# Fitting a helical minibinder to a DUF951 protein

A site that mixes charged and nonpolar groups asks a binder to cover greasy surface without leaving a buried charge unpaired. That is the problem on this target, a DUF951 domain-containing protein from Eubacteriales, where strands bearing arginine, lysine and aspartate lie beside a stretch of helix and loop with exposed hydrophobic side chains.

Target sequence: MSDEIRMQDIVEMRKKHPCGSSIWTVTRIGADIKMKCSGCGRVVMLDRQEFLRRRKRVLTPGPFSPEITLGLMPHTTKENGDD

Starting minibinder, 94 residues: NKKIKMSPGDVFLIANNAFRIMEILNFLSITPGESKKEALRLYKKDIKYYEGELLKFVMRLSKNISRKEAKKAIKKAGKVSFKRFEKLMDAHFA

Here is the predicted structure of the unmutated complex.
Amino acid sequence: MSDEIRMQDIVEMRKKHPCGSSIWTVTRIGADIKMKCSGCGRVVMLDRQEFLRRRKRVLTPGPFSPEITLGLMPHTTKENGDD
Amino acid sequence: NKKIKMSPGDVFLIANNAFRIMEILNFLSITPGESKKEALRLYKKDIKYYEGELLKFVMRLSKNISRKEAKKAIKKAGKVSFKRFEKLMDAHFA
């Protein structure tokens, strides 16, 4: 799985939140990743490498990648720009 | 993927532009209830992370700049960016 992280990605995480949900929405990208639990709405923050290690899959890709915007990562054909 | 001739000023310009974008993204990512102190801490950590990524990018792009020169220019841009972000946070949390 690529190291790409997009704002508003809906992801499945390998470990469930105590509320029972494993589905999260990415709300901040940087050295640390914030994500909001779909089950209870709590915001949790992981460092980038821990987030990438625990991310099982992207369920719905978000519209925007800071690293692609900054030119630090190549564009992919999956990025549309319909934001 | 041809490499290009770059000065330390060119490296600063590239890094400064990237940091201006990161300032906006960090501002938009502030969670309700987050303190000014936490917002500044998170951005300072981001600067350090992206300094590393920018250095990798510049070294792939430039045919002539040394790693030491590139790092110095990038760190300068990071310091300037943090000062701009502090002013933004002062205004936002006032």

All structures and effects on binding here are computed, so they are plausible guesses and not measurements. Each step makes one or more replacements in the parent, the best design so far, and is judged against it. Target residues are always identified as such; all others belong to the binder.

## Phe57Leu

The grip of the Phe57Leu variant on the target is predicted to tighten. Position 57, in helix 2, rests against target Leu72 with either side chain, but now Glu53 reaches that leucine too. Possibly the smaller side chain lets the helix settle more closely against the target loop. This variant becomes the parent.

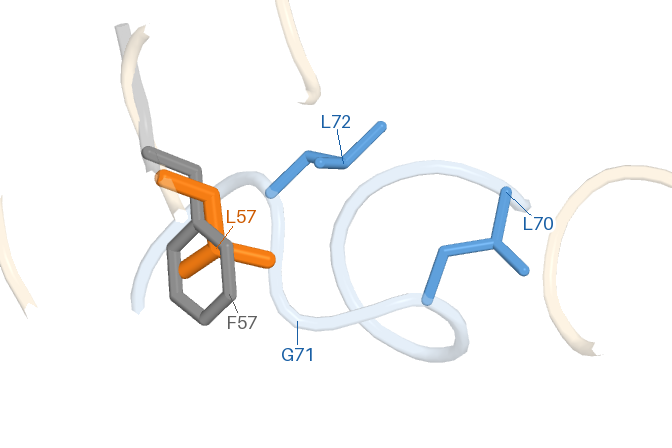
Phe57Leu, with the old side chain in gray, the new one in orange, and target Leu70, Gly71 and Leu72 in blue. The close-ups each come from a single predicted structure, whose polar contacts are dashed; the description keeps to bonds found in a majority of the models.

## Pro8Asp, Val58Ile and Lys68Glu

As a result of Pro8Asp, Val58Ile and Lys68Glu, predicted affinity decreases sharply. These positions lie in helices 1, 2 and 3, and none makes a lasting contact with the target in the parent, yet the variant cannot be placed reliably. The contacts do not explain the loss, and the parent stays.

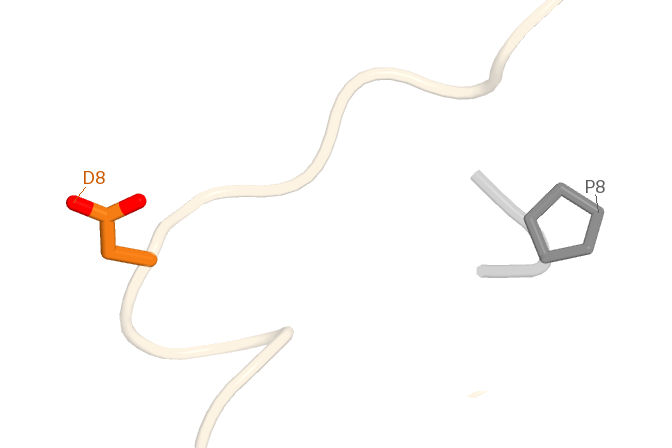
Pro8Asp, overlaid on the parent's pose, with no target residue near enough to draw.

## Ala18Phe

Ala18Phe, when placed in the parent, leaves modelled binding about where it was. Ala18, in helix 1, only grazes target Leu70, whereas the ring spreads across target Pro66, Leu70 and Leu72. Meanwhile Met22 shifts from target Leu70 to target Pro66, and Thr31 loses its hydrogen bond to target Lys34. Gains and losses may cancel, and the variant is set aside.

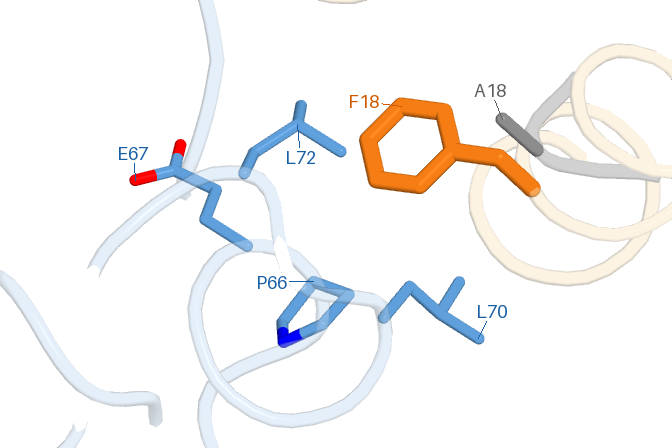
Ala18Phe beside target Pro66, Glu67, Leu70 and Leu72.

## Asp46Glu and Arg60Pro

Here the binder carries Asp46Glu and Arg60Pro, and is predicted to bind far less well than the parent. Asp46, in helix 2, normally forms a salt bridge with target Arg28, lies against target Gly30 and accepts a hydrogen bond from the backbone of target Ala31. Arg60 merely brushes target Gly71 and Leu72. No dependable arrangement emerges for the variant. Glutamate may be too long for so close a fit, or proline may distort the helix; neither is kept.

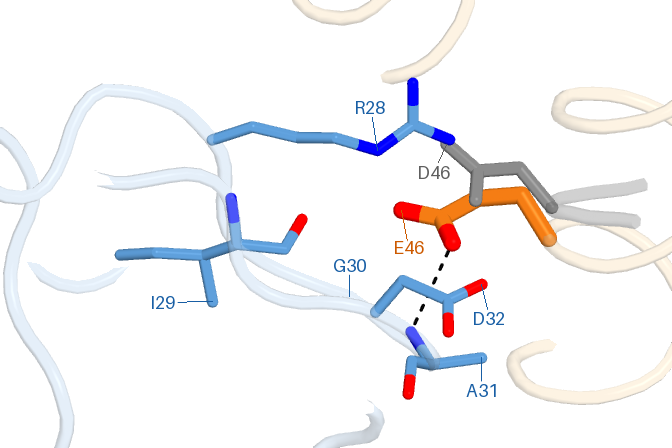
Asp46Glu with target Arg28, Ile29, Gly30, Ala31 and Asp32.

## Glu38Trp, Lys45Asn and Tyr49Glu

If the binder acquires Glu38Trp, Lys45Asn and Tyr49Glu, the complex is expected to be much less stable. Along the parent's helix 2, Glu38 skims target Met45, Lys45 pairs with target Asp32, and Tyr49 covers target Ala31 while hydrogen bonding to target Arg48. The new contacts are uncertain, but asparagine cannot supply the positive charge, and glutamate puts an acid in place of a ring near the target aspartate. Either could contribute, and the parent stands.

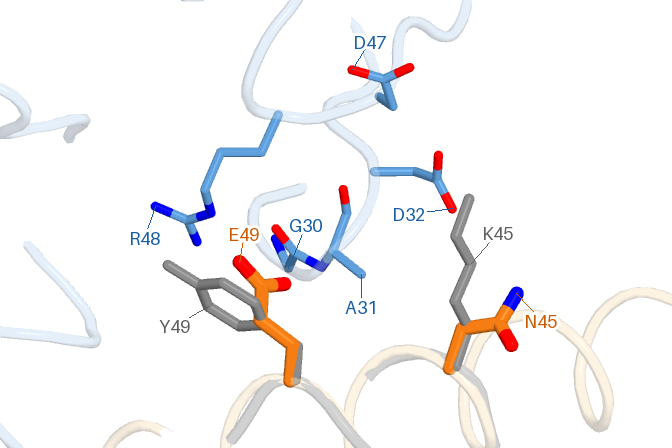
Tyr49Glu and Lys45Asn, overlaid on the parent's pose, with target Ala31, Asp32, Asp47 and Arg48.

## Asn26Tyr, Glu38Phe and Glu53Asp

Next come Asn26Tyr, Glu38Phe and Glu53Asp, and computed affinity is much worse. In the parent, Asn26 of helix 1 hydrogen bonds to target Arg28, Glu53 leans on target Leu72, and Glu38 hardly reaches target Met45. With no trustworthy model of the new complex, we can only suppose that the rings crowd the interface or that aspartate falls short of the leucine. All are dropped.

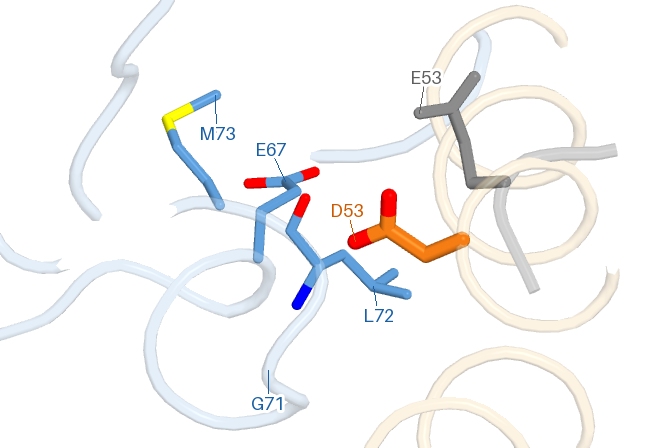
Glu53Asp, overlaid on the parent's pose, near target Glu67, Gly71, Leu72 and Met73.

## Leu42Lys and Asp46Tyr

With Leu42Lys and Asp46Tyr, the predicted grip loosens greatly. Leu42, in helix 2, ordinarily sits against target Arg28 and Met45, while Asp46 balances the arginine's charge. The variant's placement is unresolved, but adding a cation beside that arginine while trading its acidic partner for a bulky ring is a plausible cause. The parent is retained.

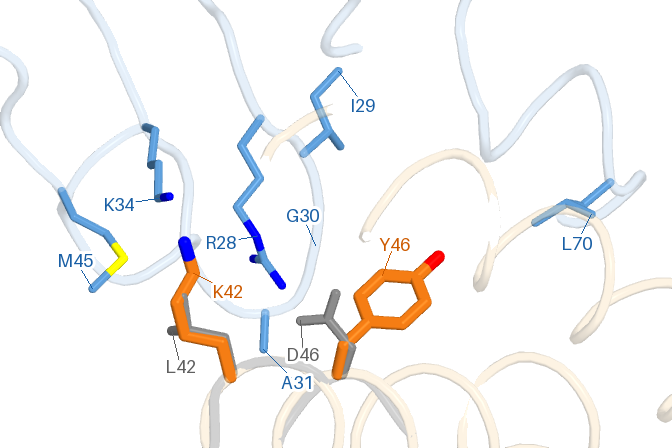
Asp46Tyr and Leu42Lys, overlaid on the parent's pose, with target Arg28, Gly30, Ala31 and Met45.

## Glu34Gln, Leu42Trp and Leu57Gln

As a result of Glu34Gln, Leu42Trp and Leu57Gln, modelled affinity falls steeply. In the loop after helix 1, neutral Gln34 gives up the salt bridge to target Lys34. Trp42 still touches target Met45 but exchanges target Arg28 for target Lys34. Gln57 hydrogen bonds to the backbone of target Gly71, and both it and Glu53 let go of target Leu72. The new contacts apparently do not repay the lost ion pair and nonpolar cover, so the variant is discarded.

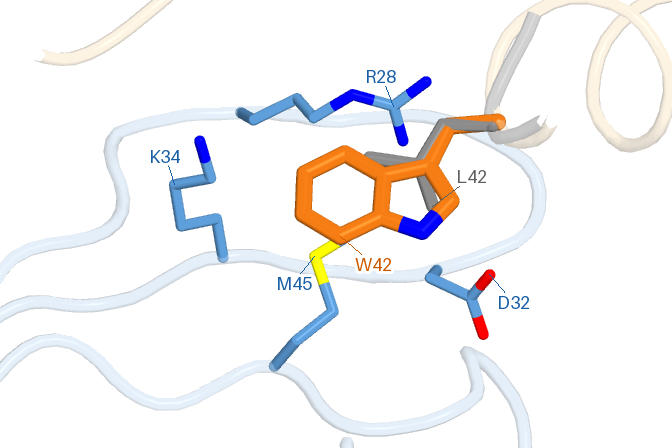
Leu42Trp among target Arg28, Asp32, Lys34 and Met45.

## Ser29Glu, Thr31Phe and Leu42Asp

Ser29Glu, Thr31Phe and Leu42Asp, placed in the parent, shift predicted binding very unfavorably. Ser29, in helix 1, normally nestles against target Arg28, and both its backbone and the loop residue Thr31 hydrogen bond to target Lys34. Phenylalanine lacks threonine's hydroxyl, and aspartate is a poor substitute for leucine against target Met45. These are only candidate causes, since the variant finds no convincing position. None carries forward.

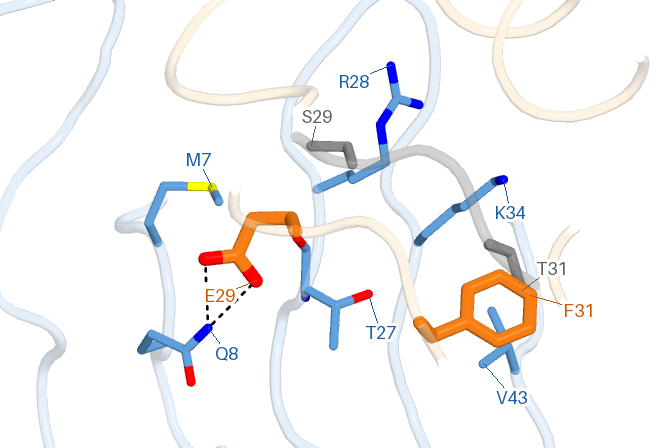
Ser29Glu and Thr31Phe with target Thr27, Arg28, Lys34 and Val43.

## Met22Trp, Leu42Gln and Lys45Tyr

The binder carrying Met22Trp, Leu42Gln and Lys45Tyr falls far short of the parent in computed binding. The original side chains meet target Leu70, target Arg28 and Met45, and target Ala31 and Asp32, respectively; their successors cannot be located with confidence. Added bulk at 22, polarity at 42 and the missing charge at 45 could each be responsible. We keep the parent.

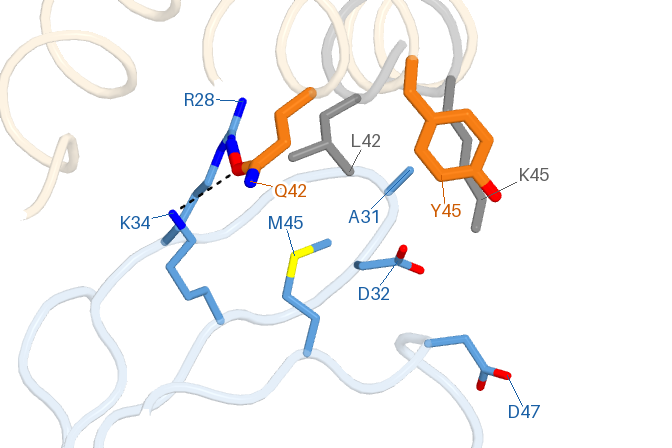
Leu42Gln and Lys45Tyr facing target Arg28, Ala31, Asp32 and Met45.

## Leu25Met, Asn26Gln and Thr31Asp

Assuming the binder acquires Leu25Met, Asn26Gln and Thr31Asp, the complex is expected to be about as stable as before. Met25, in helix 1, keeps leucine's contacts with target Phe64 and Pro66 and adds target Leu70, which Met22 releases. Gln26 lies along target Arg28, its hydrogen bond moving from that residue to the backbone of target Ile29. Asp31 turns the hydrogen bond with target Lys34 into a salt bridge. The changes may be individually neutral or may offset one another, and the parent is unchanged.

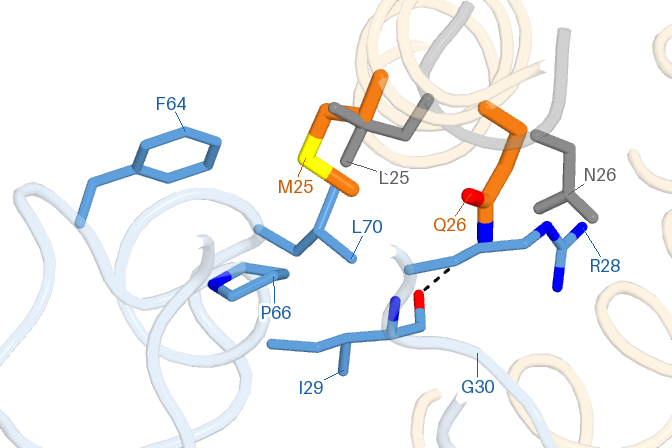
Leu25Met and Asn26Gln with target Arg28, Ile29, Phe64, Pro66 and Leu70.

## Phe27Lys and Thr31Asp

This step makes Phe27Lys and Thr31Asp, and predicted affinity improves. Where threonine offers a hydrogen bond, Asp31 rests against target Lys34 and forms a salt bridge, joining Glu34 around that positive charge. Position 27, in helix 1, has no persistent target contact before or after. The ion pair is the visible explanation, although the step does not isolate it. Both replacements enter the parent.

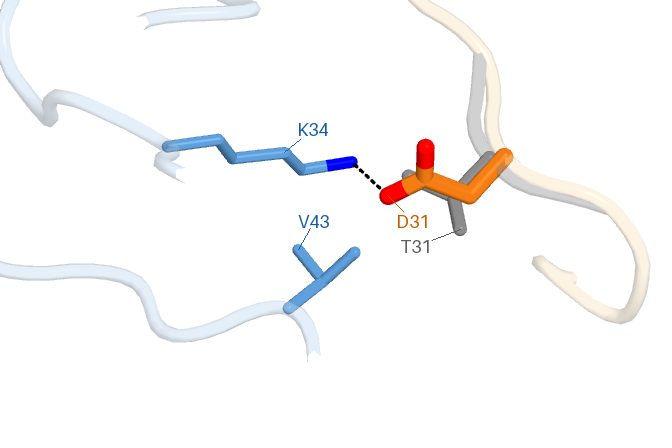
Thr31Asp, with the old binder overlaid on the new pose, beside target Lys34 and Val43.

## Ala18Phe and Phe82Trp

The modelled grip of the variant with Ala18Phe and Phe82Trp neither tightens nor loosens appreciably. Phe18 again spans target Pro66, Leu70 and Leu72, while position 82, in helix 3, stays out of the interface. Ile21 and Met22 move from target Leu70 to target Pro66, Leu42 picks up target Asp32, and Glu53 leaves target Leu72. Packing seems mostly redistributed, and the variant is not adopted.

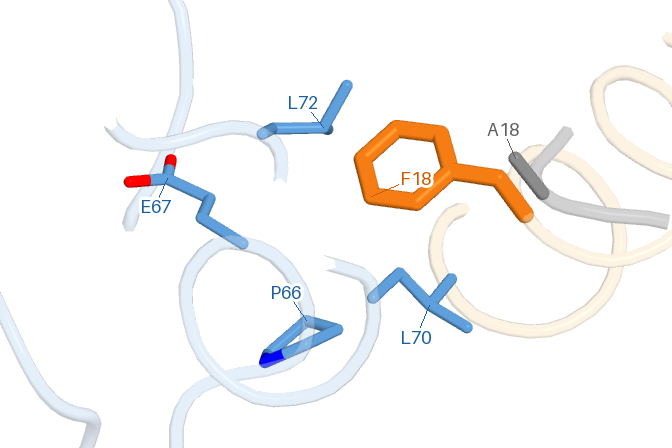
Ala18Phe with target Pro66, Glu67, Leu70 and Leu72.

## Gly9Lys, Ala18Phe and Glu86Lys

As a result of Gly9Lys, Ala18Phe and Glu86Lys, predicted affinity increases. The ring once more replaces alanine's glancing touch with packing on target Pro66, Leu70 and Leu72, and Met22 turns from target Leu70 to target Pro66. Positions 9 and 86, in helices 1 and 3, make no stable target contact in either form.

Since Ala18Phe makes the same contacts in earlier steps without a gain, those alone do not explain the result. The lysines might help through overall charge or, at position 9, by favoring a helix more than glycine does. The whole set is carried forward.

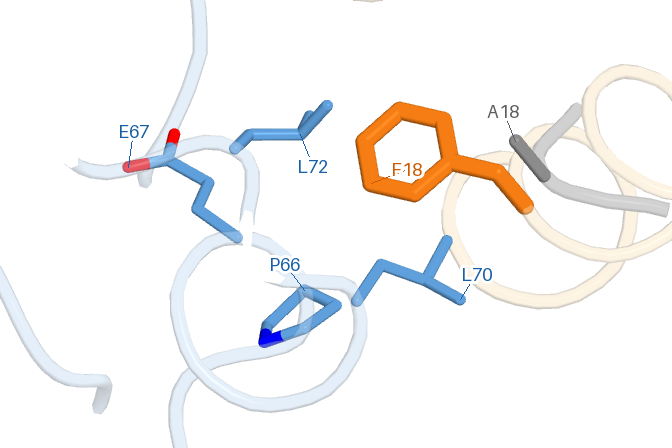
Ala18Phe against target Pro66, Glu67, Leu70 and Leu72.

## Asp31Tyr

Asp31Tyr, introduced into the parent, shifts computed binding unfavorably. Tyrosine hydrogen bonds to target Thr27 and lies on target Lys34 and Val43, and Arg60 gains a contact with target Pro74, but this position's salt bridge to target Lys34 is gone. This lone replacement suggests that charge is worth more here than added contact surface. Asp31 stays.

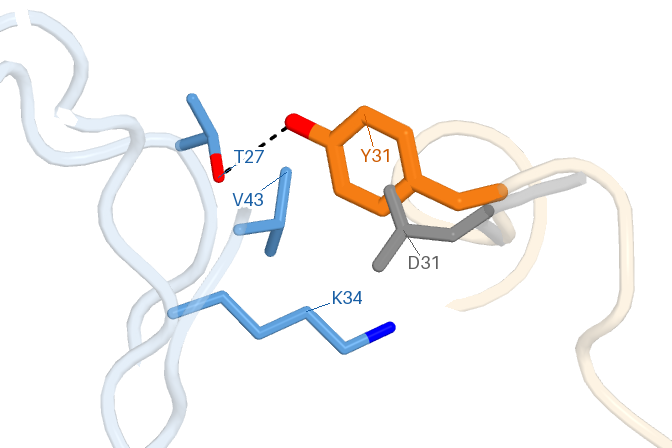
Asp31Tyr beside target Thr27, Lys34 and Val43.

## Leu25Val and Asp31Pro

Carrying Leu25Val and Asp31Pro, the binder is predicted to bind far more weakly than the parent. The shorter Val25 holds target Phe64 but loses target Pro66, as does Phe18. Pro31 cannot form the salt bridge to target Lys34, and Ser29 loses its backbone hydrogen bond to that lysine. Lys45 no longer packs against target Asp32, though Leu42 gains target Arg28. Both the nonpolar and charged regions appear disturbed, and neither replacement is kept.

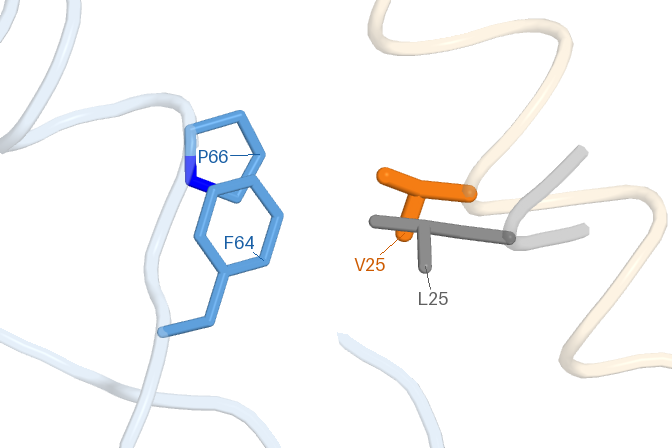
Leu25Val with target Phe64 and Pro66.

## The resulting design

The best design carries Gly9Lys, Ala18Phe, Phe27Lys, Thr31Asp, Phe57Leu and Glu86Lys. It is predicted to bind far better than the start, and its interface is modelled with confidence.

Final sequence: NKKIKMSPKDVFLIANNFFRIMEILNKLSIDPGESKKEALRLYKKDIKYYEGELLKLVMRLSKNISRKEAKKAIKKAGKVSFKRFKKLMDAHFA

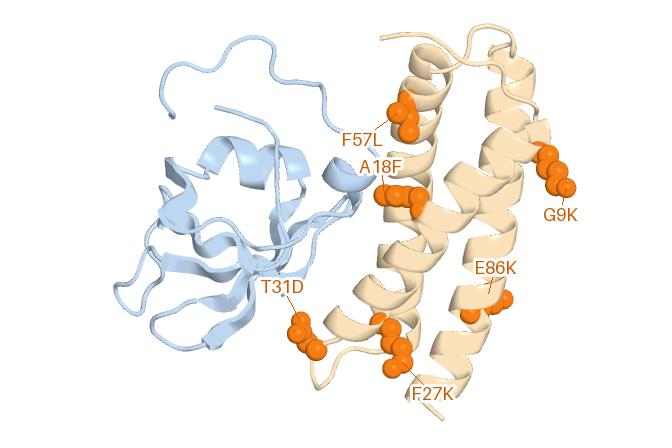
The whole final complex, with the target in pale blue, the binder in pale orange and side chains that differ from the start as orange spheres.

## What this target wants

Across the charged strands, the predictions favor complementary partners: Asp31 and Glu34 for target Lys34, Lys45 for target Asp32, and Asp46 for target Arg28 and the nearby backbone. The small polar Asn26 and Ser29 also meet that arginine, and Leu42 provides an aliphatic surface for target Met45. Tyr49 and Tyr50 combine ring packing with hydrogen bonds to target Arg48 and Glu67, respectively, although Tyr50 is never varied.

Over target Phe64, Pro66, Leu70 and Leu72, they favor nonpolar cover, supplied by Phe18, Ile21, Met22 and Leu25 from helix 1 and by Leu54 and Leu57 from helix 2. Leucine is preferred to phenylalanine at 57, whereas the ring at 18 is accommodated without a clear benefit of its own.

The predictions argue against trading the acid at 31 for a ring, even one that touches more of the target. They also disfavor every tested variant that replaces Leu42, Lys45, Asp46 or Tyr49, shortens Leu25, makes position 57 polar or introduces proline. Those changes always come with others, so they are cautions about combinations and do not establish the cost of any one replacement.